The starting design was a nanobody that sat with all three of its CDR loops against the target, an adenylyltransferase/cytidyltransferase family protein from Paenibacillus. Every structure and outcome described here was computed, and none was measured at the bench.

Starting nanobody: EVQLVESGGGLVQAGGSLRLSCAASGFTFPILLTTWYRQAPGKEREWVAAIFRDGTIKYADSVKGRFTISRDNSKNTVYLQMNSLKPEDTAVYYCNVFTKGRNGYFNSYWGQGTQVTVSS

Target: MIRCQRKYDLGFVIGRFQMLHAGHEHLINSAKEKCENLLVLVGSAQESGTTRNPFDIKKRVDMMDKLFGDKPNIHIGFVADYTNENDHSHEWGRYLLRQVDGWRKFHGIDAKVDCMIYGNDEERNGWFDPKDIEGITQIQLDRAYIPISATQMRGYMAWNQKGLWMQYANPKLHVFYEELRQKLFEVKP

The two are predicted to dock like this:
Amino acid sequence: MIRCQRKYDLGFVIGRFQMLHAGHEHLINSAKEKCENLLVLVGSAQESGTTRNPFDIKKRVDMMDKLFGDKPNIHIGFVADYTNENDHSHEWGRYLLRQVDGWRKFHGIDAKVDCMIYGNDEERNGWFDPKDIEGITQIQLDRAYIPISATQMRGYMAWNQKGLWMQYANPKLHVFYEELRQKLFEVKP
Amino acid sequence: EVQLVESGGGLVQAGGSLRLSCAASGFTFPILLTTWYRQAPGKEREWVAAIFRDGTIKYADSVKGRFTISRDNSKNTVYLQMNSLKPEDTAVYYCNVFTKGRNGYFNSYWGQGTQVTVSS
């Protein structure tokens, strides 16, 4: 059955992708079906080498490029934290929207952002002053039936459970397994 | 062809200052992120400071308050002003540019490095 629905001009998703997995892939693919253009932002771009943020921005973008770099309506960007990764203030929200606007211009997208898409395992309620998001629809998508997290993926790698990891890692990403696993042993607290 | 040229390294006494430069040319797309890294003998390369295209600046904790990153867009050059230098700042400093290449994918570009030596 083909569902008729409003198509947004430009949507965005944001996540750290401290291991890009099937849940993220589902979210991104579902989001792109709603938008003429979708901006996928890799967050905490300045963080690397810690237990919480082991993989640097270059590696995380490389993995995103592997999956989506050839998709004409998906555009990849990245965003540093405003102050730190725990800043979820309205100042963070305004900063993020400025980053979205900068990235659409970088990719040559004339349309202004009109939706934000996120998973049902996330809370984004406090990020924005309502005045700042006028004209931007927030869409929460269900991904609960894909029971995987980035923390679980990193756990599989740390314990060398490659078979379990491969169940939730797109085949195009399997080339990264050994390199990513090595990075997990190089982290600092 | 892409070029990154670091300069401004040298020998300085503890408490002194140096200004590093990273001059960029030949990029197809606008530069999205310029990062200074450093690598001391026998140690892993470590992140020091970054400036994003929108002007956002981030520092490693070890250099906050002492180092200042800045950019001159007219010269396509990024600077690292290093004040209150300590012997533990001794390293080869590398400039890294992250942006889209001709193939449409994101790429990392490195300079050759410039030596900074801080004597006690």
């Amino acid at each position: 059955m083909i569902r008729c629905q409003r198509k947004y001009d430009l949507g965005f998703v944001i996540g750290r992708f401290q291991m890009l997995h099937a849940g993220h892939e589902h979210l991104i693919n579902s989001a792109k079906e709603k938008c003429e253009n979708l901006l996928v932002l890799v967050g905490s771009a300045q963080e690397s080498g810690t237990t919480r943020n082991p993989f640097d921005i270059k590696k995380r973008v490389d993995m995103m490029d592997k999956l989506f770099g050839d998709k004409p309506n998906i555009h990849i960007g990245f965003v540093a934290d405003y102050t730190n990764e725990n800043d979820h203030s309205h100042e963070w929200g305004r900063y993020l929207l400025r980053q979205v606007d900068g990235w659409r211009k970088f990719h040559g997208i004339d349309a202004k952002v009109d939706c934000m898409i996120y998973g049902n395992d996330e809370e984004r309620n406090g990020w924005f002053d309502p005045k700042d998001i006028e004209g931007i629809t927030q869409i929460q998508l269900d991904r609960a039936y894909i029971p995987i997290s980035a923390t679980q993926m990193r756990g599989y790698m740390a314990w060398n459970q490659k078979g379990l990891w491969m169940q939730y890692a797109n085949p195009k990403l399997h080339v990264f397994y050994e390199e990513l696993r090595q990075k997990l042993f190089e982290v600092k607290p | 062809e892409v070029q990154l040229v670091e300069s401004g390294g040298g020998l300085v006494q503890a408490g002194g200052s140096l200004r590093l430069s990273c001059a960029a040319s030949g990029f197809t797309f606008p530069i999205l992120l310029t990062t200074w890294y450093r690598q001391a003998p026998g140690k892993e390369r470590e992140w020091v400071a970054a400036i994003f295209r929108d002007g956002t600046i981030k520092y490693a904790d070890s250099v906050k308050g002492r180092f200042t990153i800045s950019r001159d867009n007219s010269k396509n050059t990024v600077y690292l002003q290093m004040n209150s230098l300590k012997p533990e700042d001794t390293a080869v400093y590398y400039c890294n540019v992250f942006t889209k290449g001709r193939n449409g994918y994101f790429n990392s570009y490195w300079g050759q490095g410039t030596q900074v030596t801080v004597s006690s």

Numbering is sequential along each chain and follows no antibody scheme. Both chains happened to have a K58 and an F106, so it matters which chain is meant.

In the binder's CDR1, F29, P30 and L32 gathered around target F106, and L32 and L33 lay against target F78. In CDR2, F52 also covered target F78, D54 hydrogen-bonded to target Q99, and K58 reached a target loop. In CDR3, F98 and F106 both rested on target V61 and F78. Beside this largely nonpolar patch, target K58 made hydrogen bonds with binder Y37 and N96. Each step changed the parent, meaning the best design up to that point.

The first step, K100W in CDR3, underperformed the parent in silico by a wide margin. The lysine had rested against target F106, and with tryptophan the nanobody could no longer be placed reliably. A lysine can lay its flexible carbon chain along a ring while leaving its charge in water, an arrangement that a rigid indole may have been unable to copy.

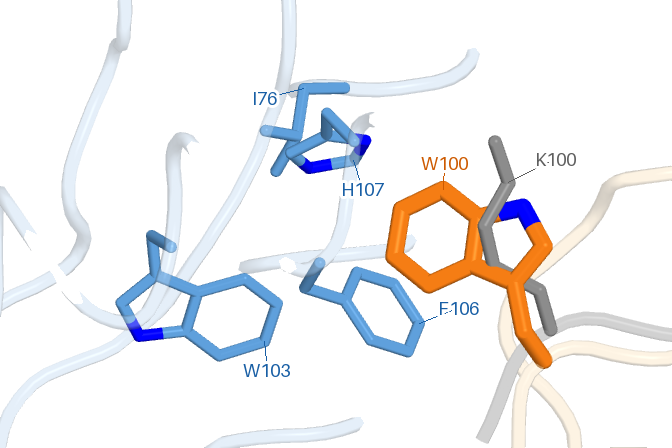
K100W is shown with the old side chain in gray, the new one in orange, and target I76, W103, F106 and H107 in blue. Throughout, dashed lines are the polar contacts of just the one model drawn; the discussion ignores those that don't recur across predictions.

Step two tried P30M in CDR1, and the predicted effect was strongly negative. The proline had touched target F106, whereas the methionine variant had no dependable docked position. Proline also restricts the backbone, so replacing it may have loosened the loop that presented binder F29 and L32 to the same ring.

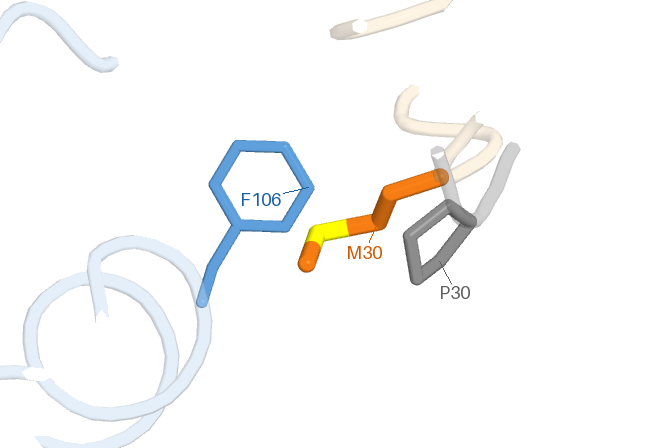
P30M is overlaid on the parent's pose beside target F106.

In step three, F98R in CDR3 heavily underperformed in silico. The phenylalanine had lain against target K58, V61 and F78, and no trustworthy complex emerged with arginine. A positive charge was probably ill suited to a site made of two nonpolar side chains and a lysine.

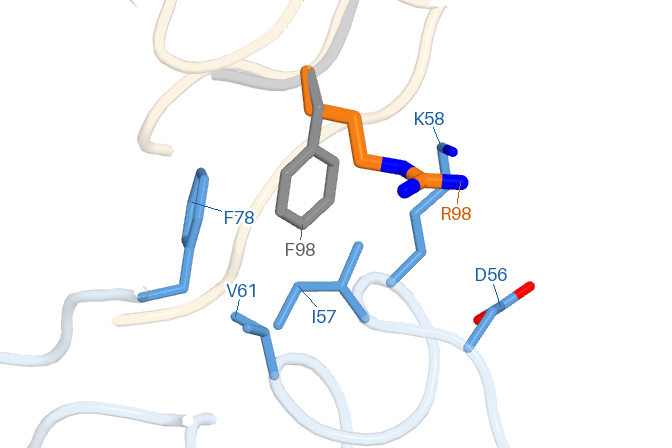
F98R is overlaid on the parent's pose among target D56, I57, K58, V61 and F78.

Step four, K100P, had a large negative predicted effect. Where the parent's lysine had met target F106, the variant's placement was too uncertain to assign contacts. Proline lacks lysine's reach and may have distorted CDR3. Since both tryptophan and proline fared poorly, flexibility or charge seemed to matter here.

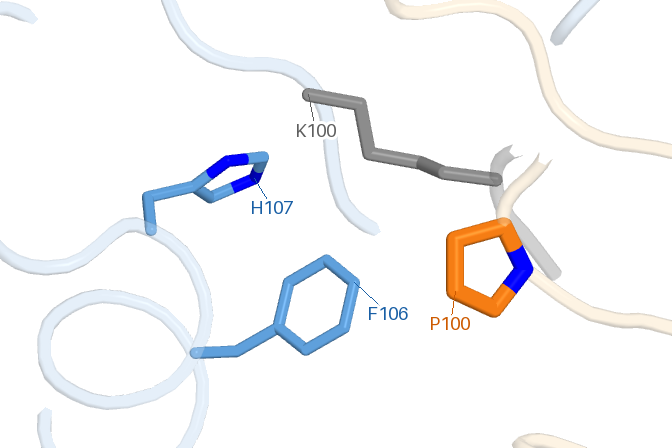
K100P appears with target F106 and H107.

L33G, in CDR1, came fifth and greatly underperformed the parent in silico. The leucine had covered part of target F78, on a strand, and without it the model settled on no clear binding mode. Glycine removes the side chain and frees the backbone, and either could have been costly.

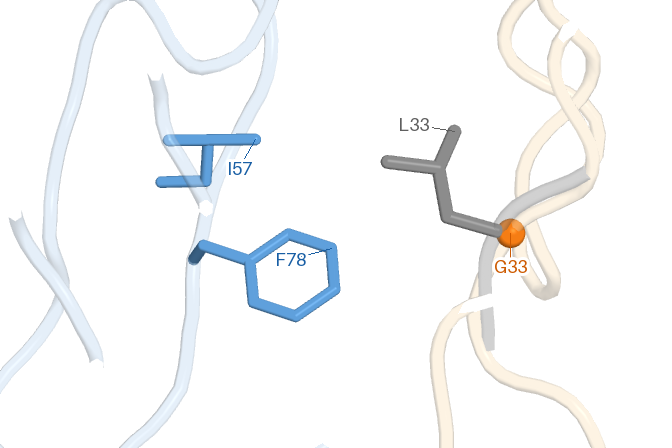
L33G is laid onto the parent's pose near target I57 and F78.

The sixth step made K58E in the binder's CDR2, with a sharply negative predicted effect. This lysine had lain along target Q46 and A80 and hydrogen-bonded to the backbone of target D81 and Y82. The variant could not be docked with confidence. Lysine can donate hydrogen bonds to backbone carbonyl oxygens, which a glutamate would probably have repelled.

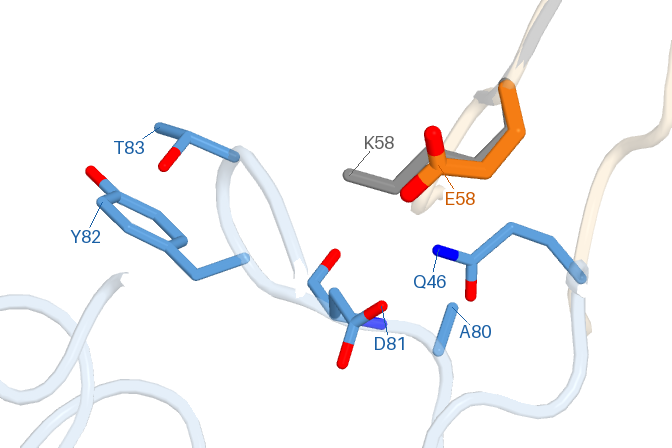
Binder K58E is laid onto the parent's pose with target Q46, A80, D81, Y82 and T83.

Step seven introduced L32K in CDR1, and the variant underperformed severely in silico. The leucine had nestled among three aromatic target residues, F78, W103 and F106, while the lysine variant yielded no reliable pose. Burying a charge there would mean stripping away its water, a likely reason for the loss.

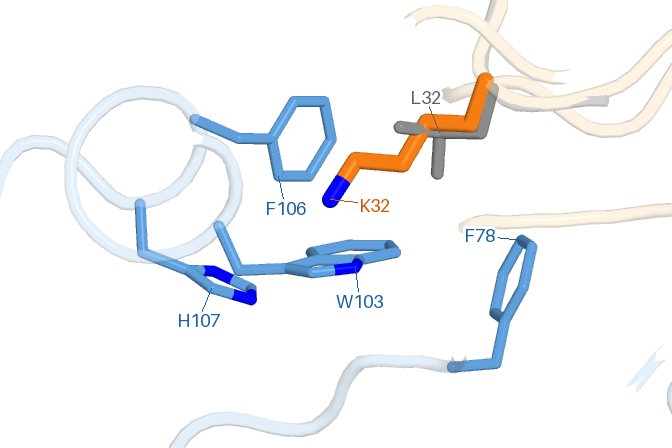
L32K is overlaid on the parent's pose with target F78, W103, F106 and H107.

For P30Q, the eighth step, the predicted effect was negative. Glutamine still touched target F106, but in CDR3 binder Y105 lost contact with target G69, and binder F106 with target W103. The setback was smaller than with methionine, although both results suggested that proline contributed loop shape as well as a contact.

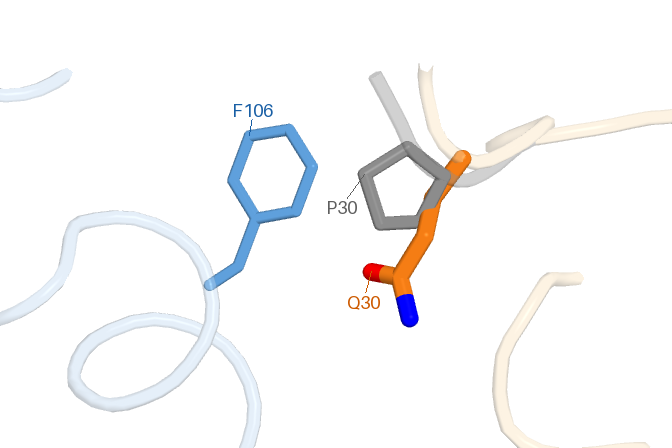
P30Q is shown next to target F106.

In step nine, L33D underperformed the parent in silico by a long way. The leucine's contact with target F78 gave way to an uncertain placement of the whole nanobody. Aspartate is short and charged, a poor partner for a phenyl ring. Together with the glycine result, this pointed to a need for nonpolar bulk at binder position 33.

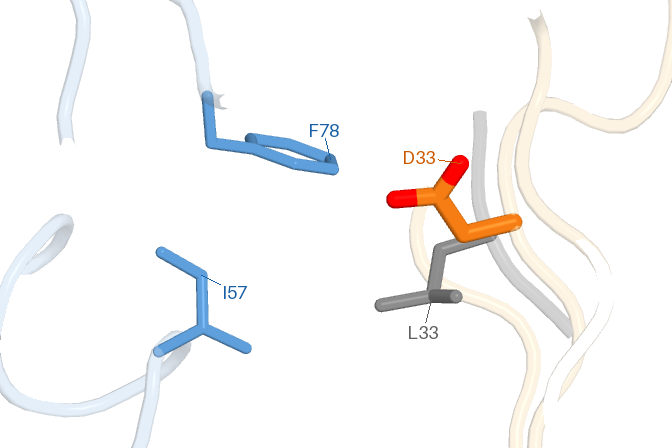
L33D is superimposed on the parent's pose beside target I57 and F78.

Step ten placed N96K at the base of CDR3, and its predicted effect was negative. The asparagine's hydrogen bond to target K58 was replaced by a salt bridge to target D56, and binder E44 came against target E186. The new salt bridge may not have repaid the lost hydrogen bond and the cost of bringing like charges together.

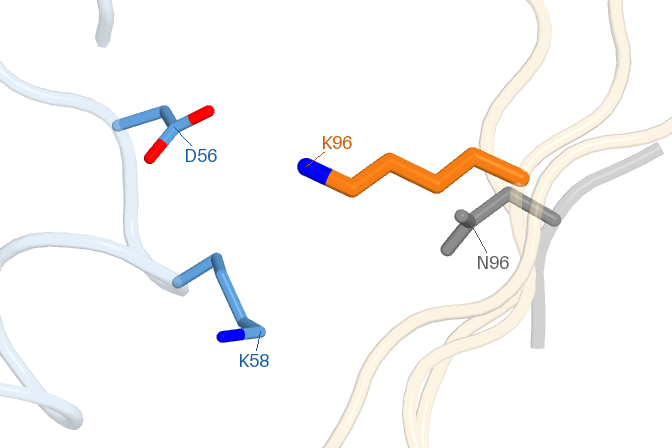
N96K is shown with target D56 and K58.

The eleventh step, F106I in the binder's CDR3, substantially underperformed in silico. The phenylalanine had contacted target V61, I76, F78 and W103, with its backbone hydrogen-bonded to target D65. Isoleucine kept only I76 and W103. Binder P30 also left target F106, and binder L32 left target F78. New framework contacts, from W47 to target Q46 and W110 to target K58, did not offset the large loss. The smaller, branched side chain probably could not span the site.

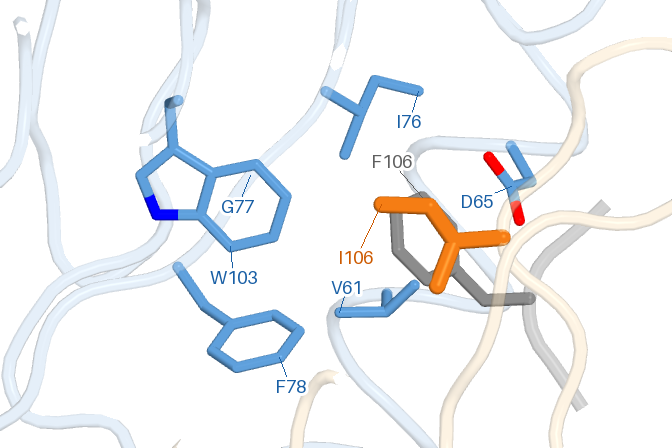
Binder F106I appears among target V61, D65, I76, G77, F78 and W103.

Step twelve tried F106L at the same binder position, with a negative predicted effect. Leucine retained target I76, F78 and W103 and added target F106, but gave up target V61 and the bond to D65. Binder W47 gained target Q46, while binder P30 lost target F106. Keeping F78 may explain why leucine cost less than isoleucine, though neither matched the aromatic ring.

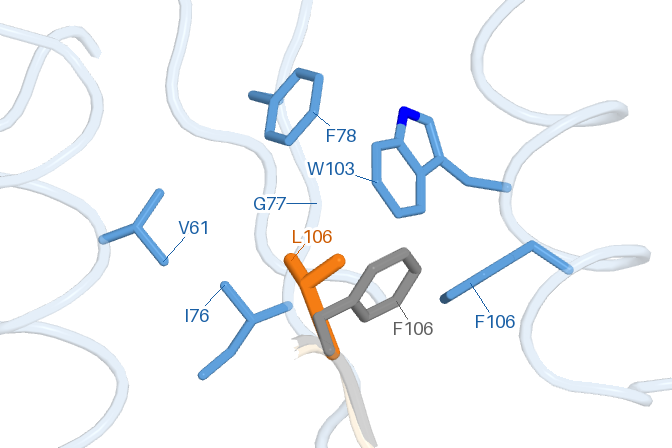
Binder F106L is shown with target V61, I76, F78, W103 and F106, with the parent laid onto the new pose.

In step thirteen, binder F106Y outperformed the parent in silico. Tyrosine kept the packing on target V61 and I76 and the backbone bond to target D65. It no longer contacted target F78 or W103, but added a hydrogen bond to the backbone of target I76. The likely advantage was a hydroxyl that could engage the target strand while the ring stayed aromatic. F106Y was carried forward in the new parent.

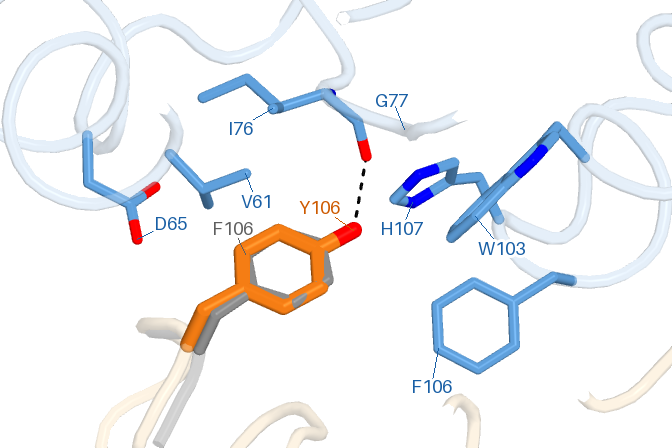
Binder F106Y is shown among target V61, D65, I76, G77, W103, F106 and H107.

Step fourteen added S108G in CDR3, and the predicted effect was strongly negative. The serine had only grazed target K58, and glycine made no consistent contact with the target. Binder Y37 also lost its hydrogen bond to that lysine. So light a touch hardly explained so large a drop, and extra backbone freedom in CDR3 may have contributed.

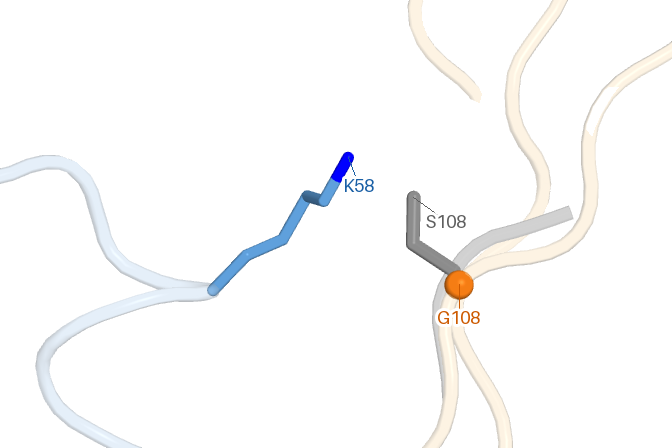
S108G appears beside target K58.

With K58N in CDR2, step fifteen, the binder underperformed its parent in silico by a wide margin. In this parent the lysine rested on target Q46, and asparagine did the same. Elsewhere, the bond from binder Y37 to target K58 disappeared. The local contacts did not explain the outcome, but the asparagine and glutamate results both fitted a preference for a long, positive side chain.

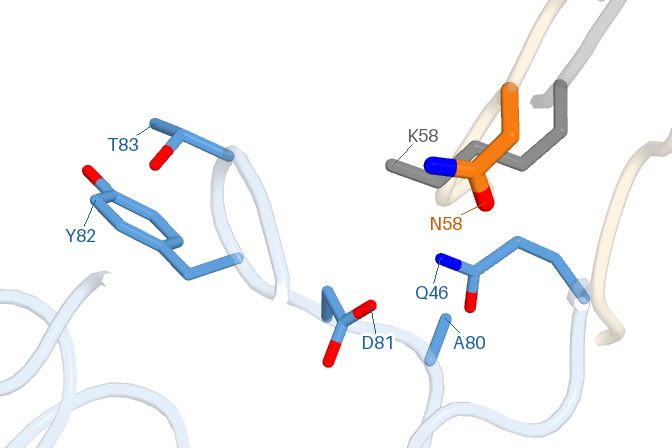
Binder K58N is shown with target Q46, A80, D81, Y82 and T83.

Step sixteen made F98M in CDR3, and the predicted effect was positive. Methionine kept target K58 and F78 and exchanged target V61 for I57. The binder's framework also engaged: E44 met target E186, E46 formed a salt bridge with target K188, and W47 hydrogen-bonded to the backbone of target Q46. Binder F29 left target F106, and binder Y37 lost its bond to target K58, so that bond was evidently dispensable here. Flexible but, unlike arginine, nonpolar, methionine may have let the nanobody settle differently while still covering the patch. The change was kept.

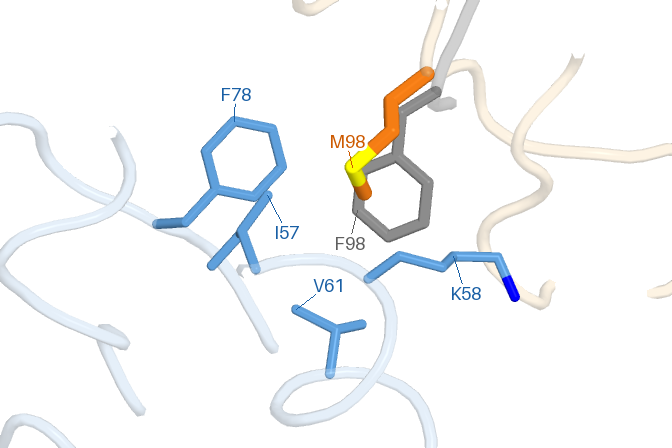
F98M is shown among target I57, K58, V61 and F78.

The best design overall combined F106Y and F98M, and it far outperformed the starting nanobody in silico, with a confidently predicted interface.

Final nanobody: EVQLVESGGGLVQAGGSLRLSCAASGFTFPILLTTWYRQAPGKEREWVAAIFRDGTIKYADSVKGRFTISRDNSKNTVYLQMNSLKPEDTAVYYCNVMTKGRNGYYNSYWGQGTQVTVSS

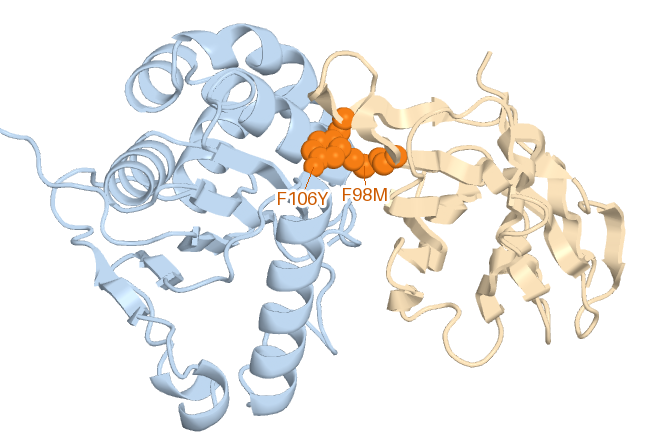
The whole final complex is shown with the target in pale blue, the binder in pale orange, and the changed side chains, M98 and Y106, as orange spheres.

Against this target, the predictions favored nonpolar cover for the surface around target F78 and F106. Binder L32, L33 and M98 supplied it, along with F52, which was never varied. At binder position 98, methionine was preferred to phenylalanine. At position 106 the preference was for an aromatic ring, best of all tyrosine, which in the final design lay against target V61, I76 and W103 and hydrogen-bonded to the I76 backbone.

Around that core, the predictions favored lysine at binder position 58, where it ended up bonded to the backbone of target D81, Y82 and T83. They also favored keeping binder P30, N96, K100 and S108 over the alternatives tried. Binder D54 and E46 added polar links to target Q99 and K188, respectively, though their worth was not tested separately. The changes to avoid, by these predictions, were charges like those tried at binder positions 32, 33 and 98, aliphatic replacements for the ring at 106, glycine at 33 or 108, and the loss of either the lysine at 58 or the one at 100.